# Interface edits in a minibinder against a Ferrimonas GH18 protein

The target is a GH18 domain-containing protein from Ferrimonas.

Target sequence: MECPQPQHKEADMPQPKLVSYFAGGPLPLHRALDRPYTHLILAYLTSNEQSPFTLALSADLAAQATPPRFDAEINRAVRRLQQQGVKVMVSFGGPAMTTSAYRQLAGQESYLAYILAQFVVANELDGIDIHWEDAAAFIGQGGYDGVEFLTQLTRALRRELPGDRYLIAHSPQPPYLQEGYAMSGYLKVLQAAGSAIDLVTIQFYNNRPWSGDPLRIVESYQRYCQLPGMNTDKAILGLPIARHNALSTSFIPLDAIVRRIIGPLTRCGGLGGLMGWEFSGDHDGQWSHSIGEALAQALANQPRER

Starting binder sequence: IDIDAVVEILRGFPFPYLKLAEISRLDNGVIIYFYKVGEDSDDLVALIVRGDLLQIRIIPAEDAEELKERESR

Co-folded model of the target and the binder:
Amino acid sequence: MECPQPQHKEADMPQPKLVSYFAGGPLPLHRALDRPYTHLILAYLTSNEQSPFTLALSADLAAQATPPRFDAEINRAVRRLQQQGVKVMVSFGGPAMTTSAYRQLAGQESYLAYILAQFVVANELDGIDIHWEDAAAFIGQGGYDGVEFLTQLTRALRRELPGDRYLIAHSPQPPYLQEGYAMSGYLKVLQAAGSAIDLVTIQFYNNRPWSGDPLRIVESYQRYCQLPGMNTDKAILGLPIARHNALSTSFIPLDAIVRRIIGPLTRCGGLGGLMGWEFSGDHDGQWSHSIGEALAQALANQPRER
Amino acid sequence: IDIDAVVEILRGFPFPYLKLAEISRLDNGVIIYFYKVGEDSDDLVALIVRGDLLQIRIIPAEDAEELKERESR
């Protein structure tokens, strides 16, 4: 009921972001060129426990050559997107990572950050996302401290990738941000290193009560924007694009996203942006165009700074 | 899978009263469902174990079969 009031400095109000993860599938990346995406995140760059500092790209991203190199069509699309002002990042982690791989990396976060930053720079990307989902490491399992790992990796990445040029993002699930939950270790990560993070793409799918319920999603998003180390500008509200992109009960129809999520947040508390999982679900561009139009309308309706 | 290790992991959850509902095999792991005892909800806590990676989901019971199918890919 209560409408939280964000505190603004005298600076310009930031433009809301529209983010998607590109994880492969039937929709080629170049189809983003005529869509209102502001950020695209290529998923995934990975490691493994046998050779933790030998990075690999997911098969849908990779050229057939032996060093981790992007497919030529993906590279061309990235350059064209960047020429239009779209930020293109790579995501480290994802479902191919194991606890054993993370354990091998723990305590060596500065070197991991160095090799990740070299990959970002060599491939002329705009930044990196950490897609870490090893929740056991938040609750004393897995042989490493997840809070320490994520905090030290984030700080080291910021040292290697200056913030005036490069973005750092994280993609937590709501249980990782929820006060009172045992796996809420991202609260500590944000408090310790949140100043080094530009985007937090929060996964509002595949977890009750943060899935498929616009009211609960809005209330939780507003609460997370008030966390130490967070703010509205960093907080990106993540939803499934298509029904098949998440569990069926997580899906929210596009008209309900606009009416019951974007509308309320732009009228009260603010909205840093939306993230859609996963790019190929935006088959005909209707999802991205409708979301982009709603975000643009909200920006146009904001009170002007005087 | 070591059941005692799974029980140890569950002690850290915000769900102090969990009752085992189902264990199902995945292609490279297992998924374990728990009921939350003492709640008026059909939500399940799902532990998805692949190799040594543990993922945790909180889902309505109607999604349990769909989750198994997605995690088997």

All structures and outcomes described here are computed predictions, not experimental measurements.

## 1. I59V

The first candidate carries I59V, in binder strand 4, and scores level with the starting design. The isoleucine only grazes target N206, R208 and L247, and valine still brushes N206 and L247, so the missing carbon probably contributes little. The edit is not kept.

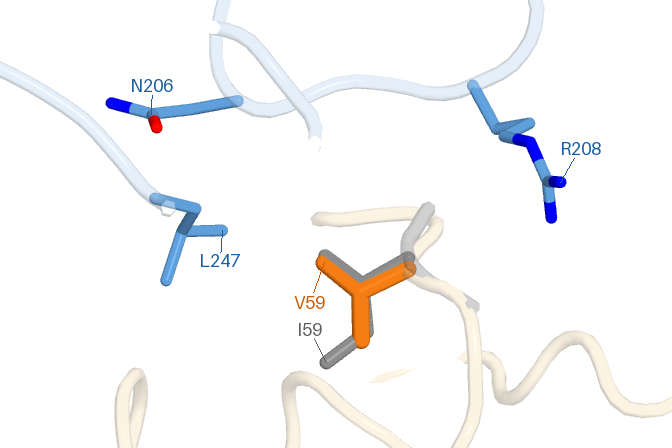
I59V beside target N206, R208 and L247, with the old side chain gray, the new one orange and target residues blue. In every panel, a dashed line is a polar contact in that particular model; the text counts only contacts that most of the models share.

## 2. G12K and R70T

Together, G12K and R70T are predicted to be highly damaging. Binder G12 lies in a loop near target A182, while R70, in helix 2, hydrogen bonds to the target backbone at H244 and A246. The candidate cannot be placed reliably on the target. Threonine probably lacks arginine's reach, but replacing the flexible glycine may also matter.

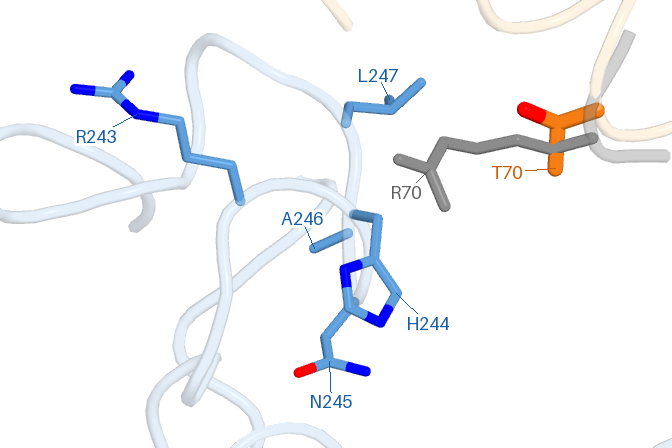
R70T with target H244, N245, A246 and L247.

## 3. E8D and E66D

With E8D and E66D, the binder scores below the starting design. Its E8, in helix 1, skims target Q141, whereas E66, in helix 2, rests against target L247 and hydrogen bonds to S248. Aspartate keeps the charge but may be too short for that bonding, although the binding mode is uncertain and neither edit is isolated.

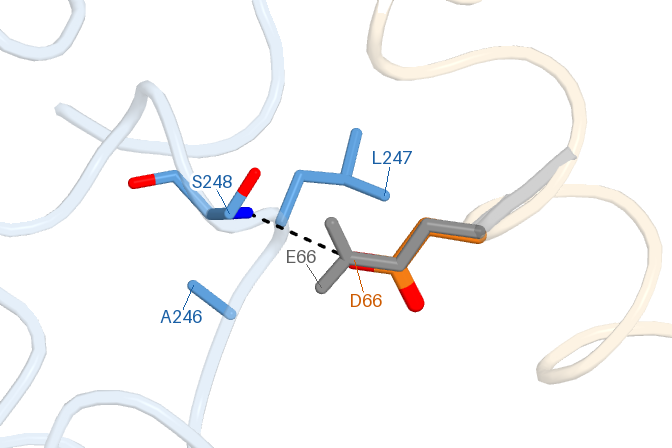
E66D with target A246, L247 and S248.

## 4. D43S and I59R

The pair D43S and I59R comes out far behind in the prediction. Binder D43, in strand 3, forms a salt bridge with target R208, close to binder I59. No dependable model of the new complex emerges, but removing a negative charge and adding a positive one plausibly both work against the target arginine.

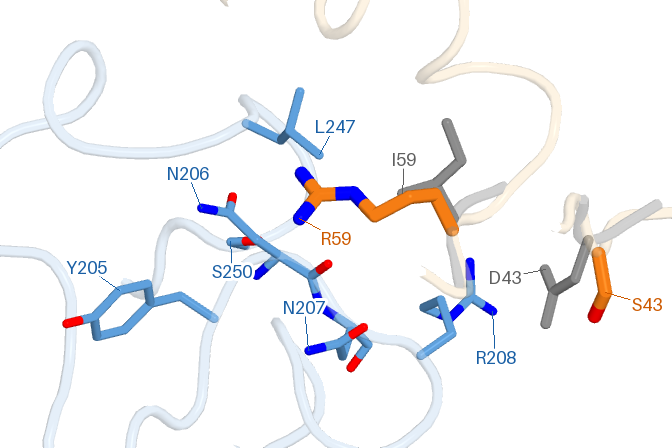
I59R and D43S overlaid on the earlier design's pose, near target N206, R208 and L247.

## 5. D52Y

On its own, D52Y is predicted to destabilize the complex severely. D52 sits in a binder loop and hydrogen bonds to the backbone of target T99 and S100 and to the S100 side chain. Tyrosine's placement is unresolved, but its bulky ring is unlikely to reproduce the bonds of a compact carboxylate.

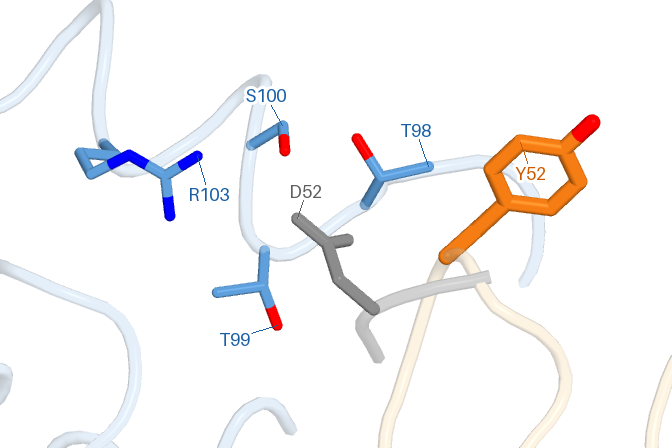
D52Y with target T98, T99, S100 and R103.

## 6. P60L and L67M

Combining P60L and L67M gives a candidate that scores far above the starting design. Both positions keep their partners: L60 in strand 4 lies against target R208 and T249, and M67 in helix 2 against L247. Elsewhere, binder V6, F13 and I56 gain contacts with target I139, A182 and A135, respectively. Leucine may suit the strand better than the constrained proline, though this comparison cannot divide the credit. Both edits are carried forward in the best design so far.

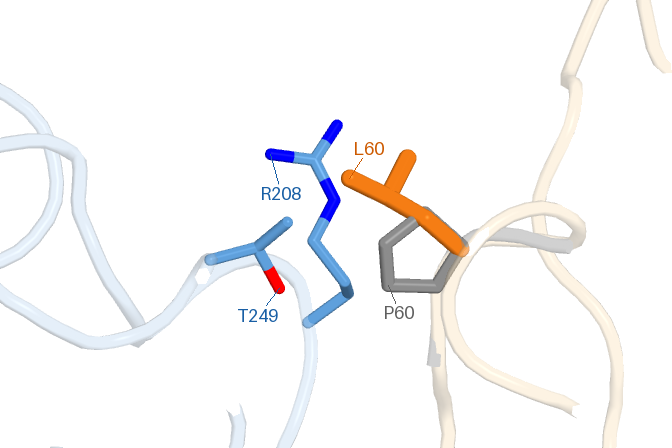
P60L with target R208 and T249.

## 7. E62K

The charge reversal E62K, in helix 2, scores far below the best design so far. Glutamate rests on target T249, which lysine hardly reaches. Farther away, binder D52 loses part of its hold on target T99, and binder L53 leaves target D134, suggesting that the whole binder shifts.

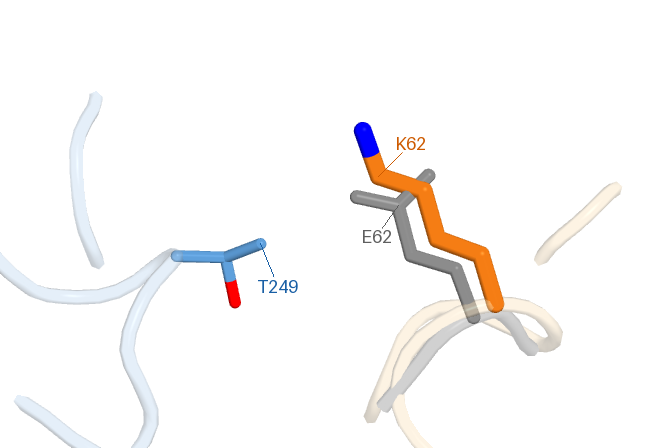
E62K with target T249.

## 8. F13Y and D52L

Two loop edits, F13Y and D52L, are predicted to be very damaging. Binder F13 contacts target Y181 and pairs its backbone with that of A182, while binder D52 bonds to target T99 and S100. The new arrangement is uncertain. Leucine's side chain cannot hydrogen bond, which fits the D52Y result, but the added hydroxyl at position 13 may contribute.

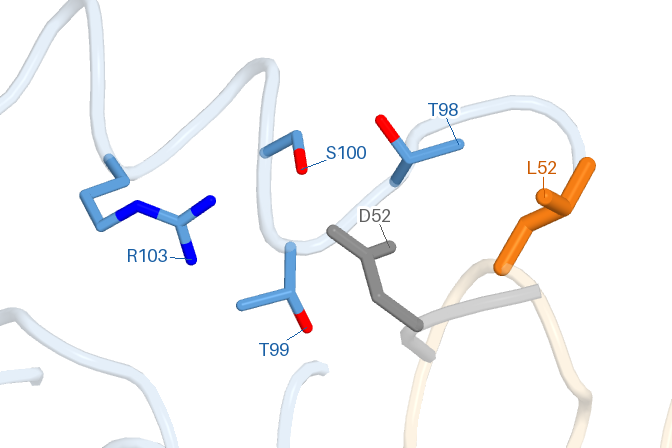
D52L overlaid on the earlier design's pose, near target T98, T99 and S100.

## 9. I58M

I58M, in strand 4, comes out behind in the prediction. Methionine keeps the backbone hydrogen bonds to target N207 and R208, but trades packing on R208 for P175, Y181, M183 and W210. Binder P14 and F15 also gain contacts, yet F13 leaves target Y181 and D43 loses its salt bridge to target R208. These losses appear to outweigh the added packing.

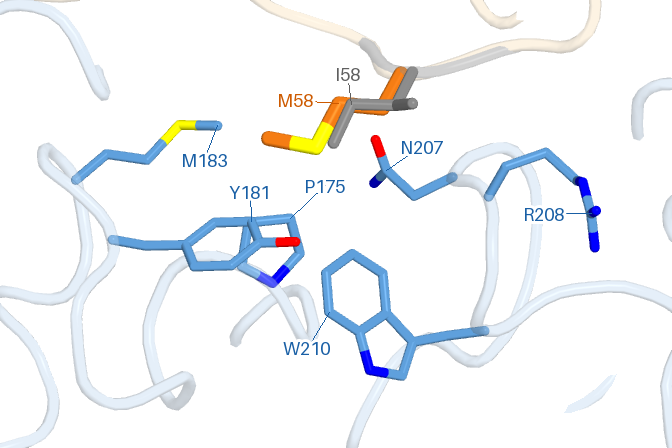
I58M with target P175, Y181, M183, N207, R208 and W210.

## 10. E62N and R70V

In helix 2, E62N with R70V is predicted to destabilize the complex greatly. Binder E62 lies against target T249, and R70 bonds to the backbone of target H244 while leaning on A246 and L247. The candidate has no trustworthy pose. Valine cannot supply arginine's side-chain bond, but E62K shows that position 62 is also sensitive.

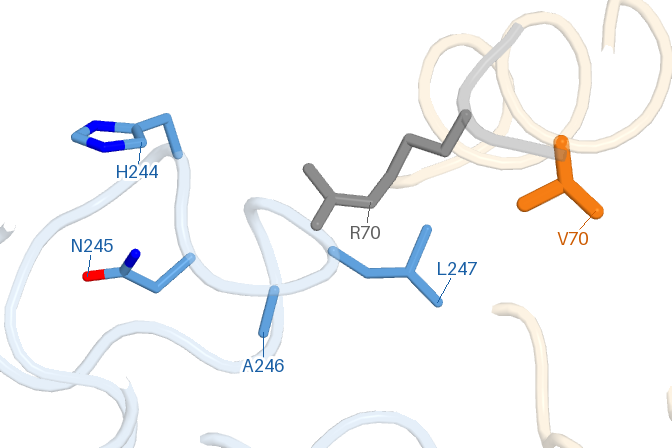
R70V overlaid on the earlier design's pose, near target H244, A246 and L247.

## 11. D2Y and D52N

The candidate with D2Y and D52N comes out ahead in the prediction. Binder D2, in a loop, grazes target Q141, whereas tyrosine finds no steady partner. N52 keeps hydrogen bonds to target T99 but gives up those to S100. Elsewhere, binder R11 gains a backbone bond with target A182, and binder E8 and I9 gain packing as V6, F13 and P14 lose some. The contacts do not reveal which edit helps, and both are kept.

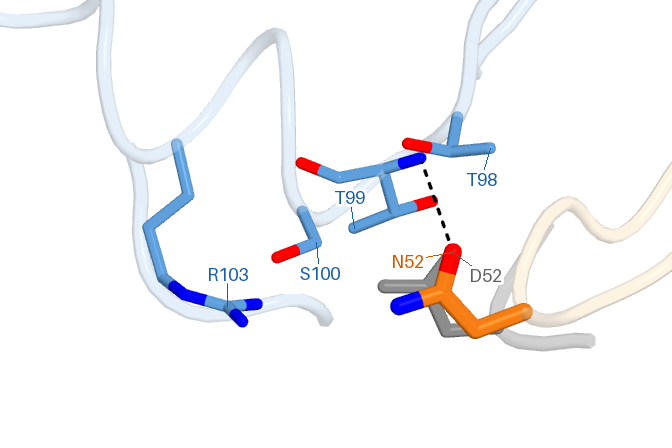
D52N with target T98, T99, S100 and R103.

## 12. L53Q and R70S

L53Q with R70S scores far below the best design so far. Binder L53, in strand 4, sits against target D134, and R70 bonds to the target backbone from H244 to A246. Glutamine is more polar than leucine and serine much shorter than arginine, so either contact could suffer, but the model is too uncertain to say.

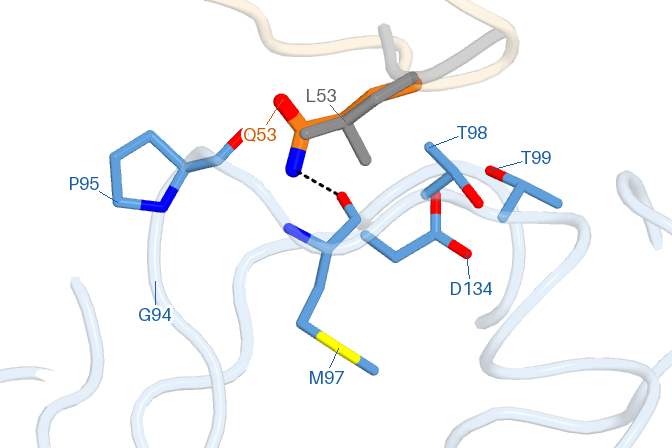
L53Q with target P95, M97, T98 and D134.

## 13. N52D and L60P

Restoring two starting residues through N52D and L60P is predicted to be strongly damaging. Aspartate regains the bonds to target S100, though it lies near the like charge of target E49. Proline touches target R208 and T249, as leucine does, but binder R11 and F13 lose their contacts with target A182 and M183, respectively. This candidate alone cannot separate the two edits.

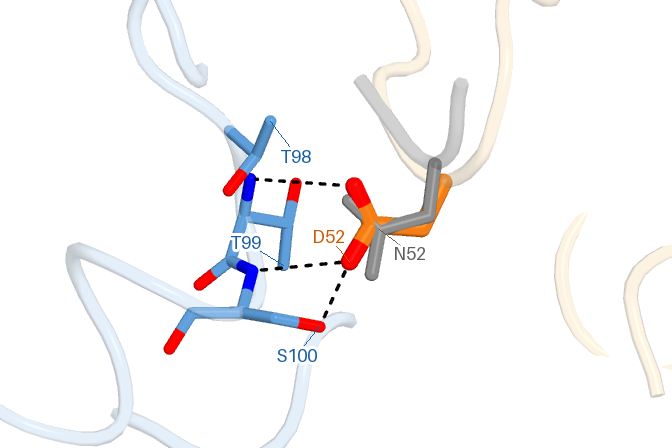
N52D with target T98, T99 and S100.

## 14. E8N and D63N

With E8N and D63N, the binder comes out far behind in the prediction. Its E8 rests on target I139, while D63, in helix 2, contacts target L247 and hydrogen bonds to T249. The asparagines cannot be positioned with confidence. A weaker bond to T249 or the loss of negative charge could be responsible.

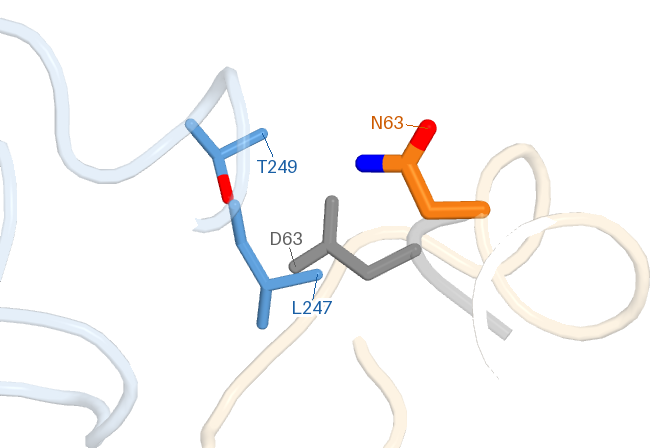
D63N overlaid on the earlier design's pose, near target L247 and T249.

## 15. N52D

N52D alone is predicted to be advantageous and is kept. Aspartate retains the hydrogen bonds to target T99 and restores those to S100, which probably explains the gain.

This candidate differs from candidate 13 only at position 60, so the loss there traces to proline. It differs from candidate 6 only by D2Y, which therefore appears beneficial, although no direct contact explains why.

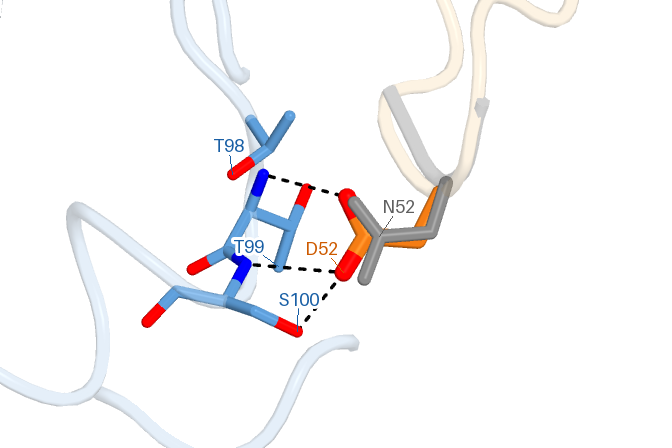
N52D with target T98, T99 and S100.

## 16. I9K and L53K

I9K and L53K together score far below the best design so far. Binder I9, in helix 1, nestles against target A136, I139 and M183, of which lysine keeps only I139. Binder position 53 moves from target T98 and D134 to P95, bonding to its backbone, and binder A5 and R11 lose their backbone bonds to the target. Charged side chains seem to replace this packing poorly, though the effects are not separated. Neither edit is kept.

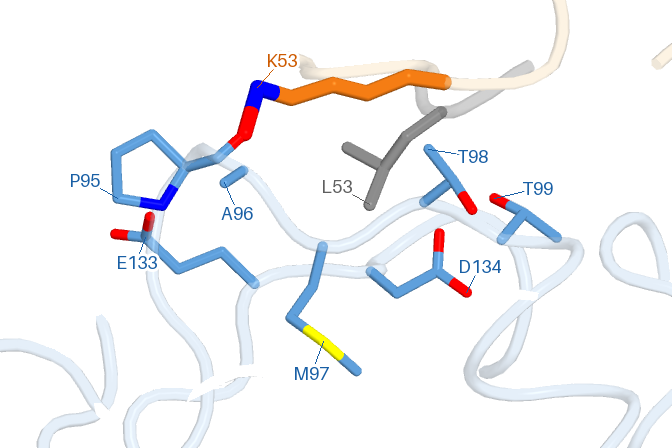
L53K with target P95, T98 and D134.

## The final design and what the target favors

Candidate 15 is the best design overall. It carries D2Y, P60L and L67M, scores far above the start and has a confidently predicted interface.

Final binder sequence: IYIDAVVEILRGFPFPYLKLAEISRLDNGVIIYFYKVGEDSDDLVALIVRGDLLQIRIILAEDAEEMKERESR

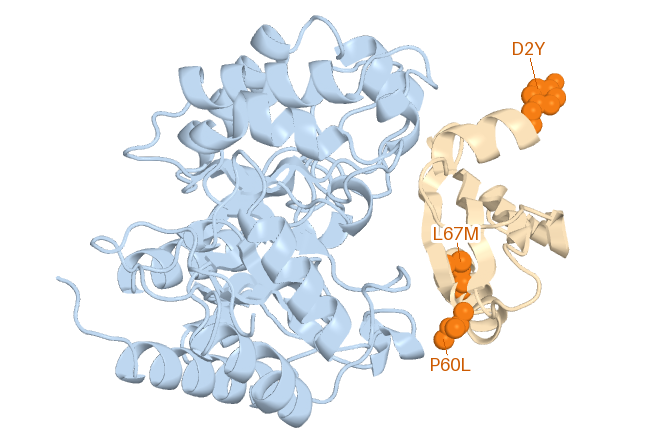
The final complex, with the target pale blue, the binder pale orange and side chains that differ from the start as orange spheres.

The predictions favor a binder whose strand 4 pairs with the target backbone at R208 through I58, supported by a salt bridge from binder D43. Isoleucine is preferred to methionine at position 58 and leucine strongly to proline at 60, while position 59 tolerates valine. Binder Q55 and R57 bond to target E133 and Q173 but remain untested.

At target T99 and S100, the predictions favor a short, acidic hydrogen bond acceptor, with binder D52 ahead of asparagine and far ahead of tyrosine. Along target H244 to T249, they favor retaining binder E62, D63 and E66 and the long hydrogen bond donor R70. Nonpolar side chains appear to suit binder positions 9 and 53. Of these helix 2 and nonpolar positions, only 62 is tested alone. Tyrosine at binder position 2 seems to help indirectly, and the separate value of M67 is unknown.

The changes to avoid, on these predictions, are bulk at position 52, proline at 60, lysine at 62, shortened side chains where helix 2 reaches the target backbone, and extra packing gained at the expense of the salt bridge to target R208.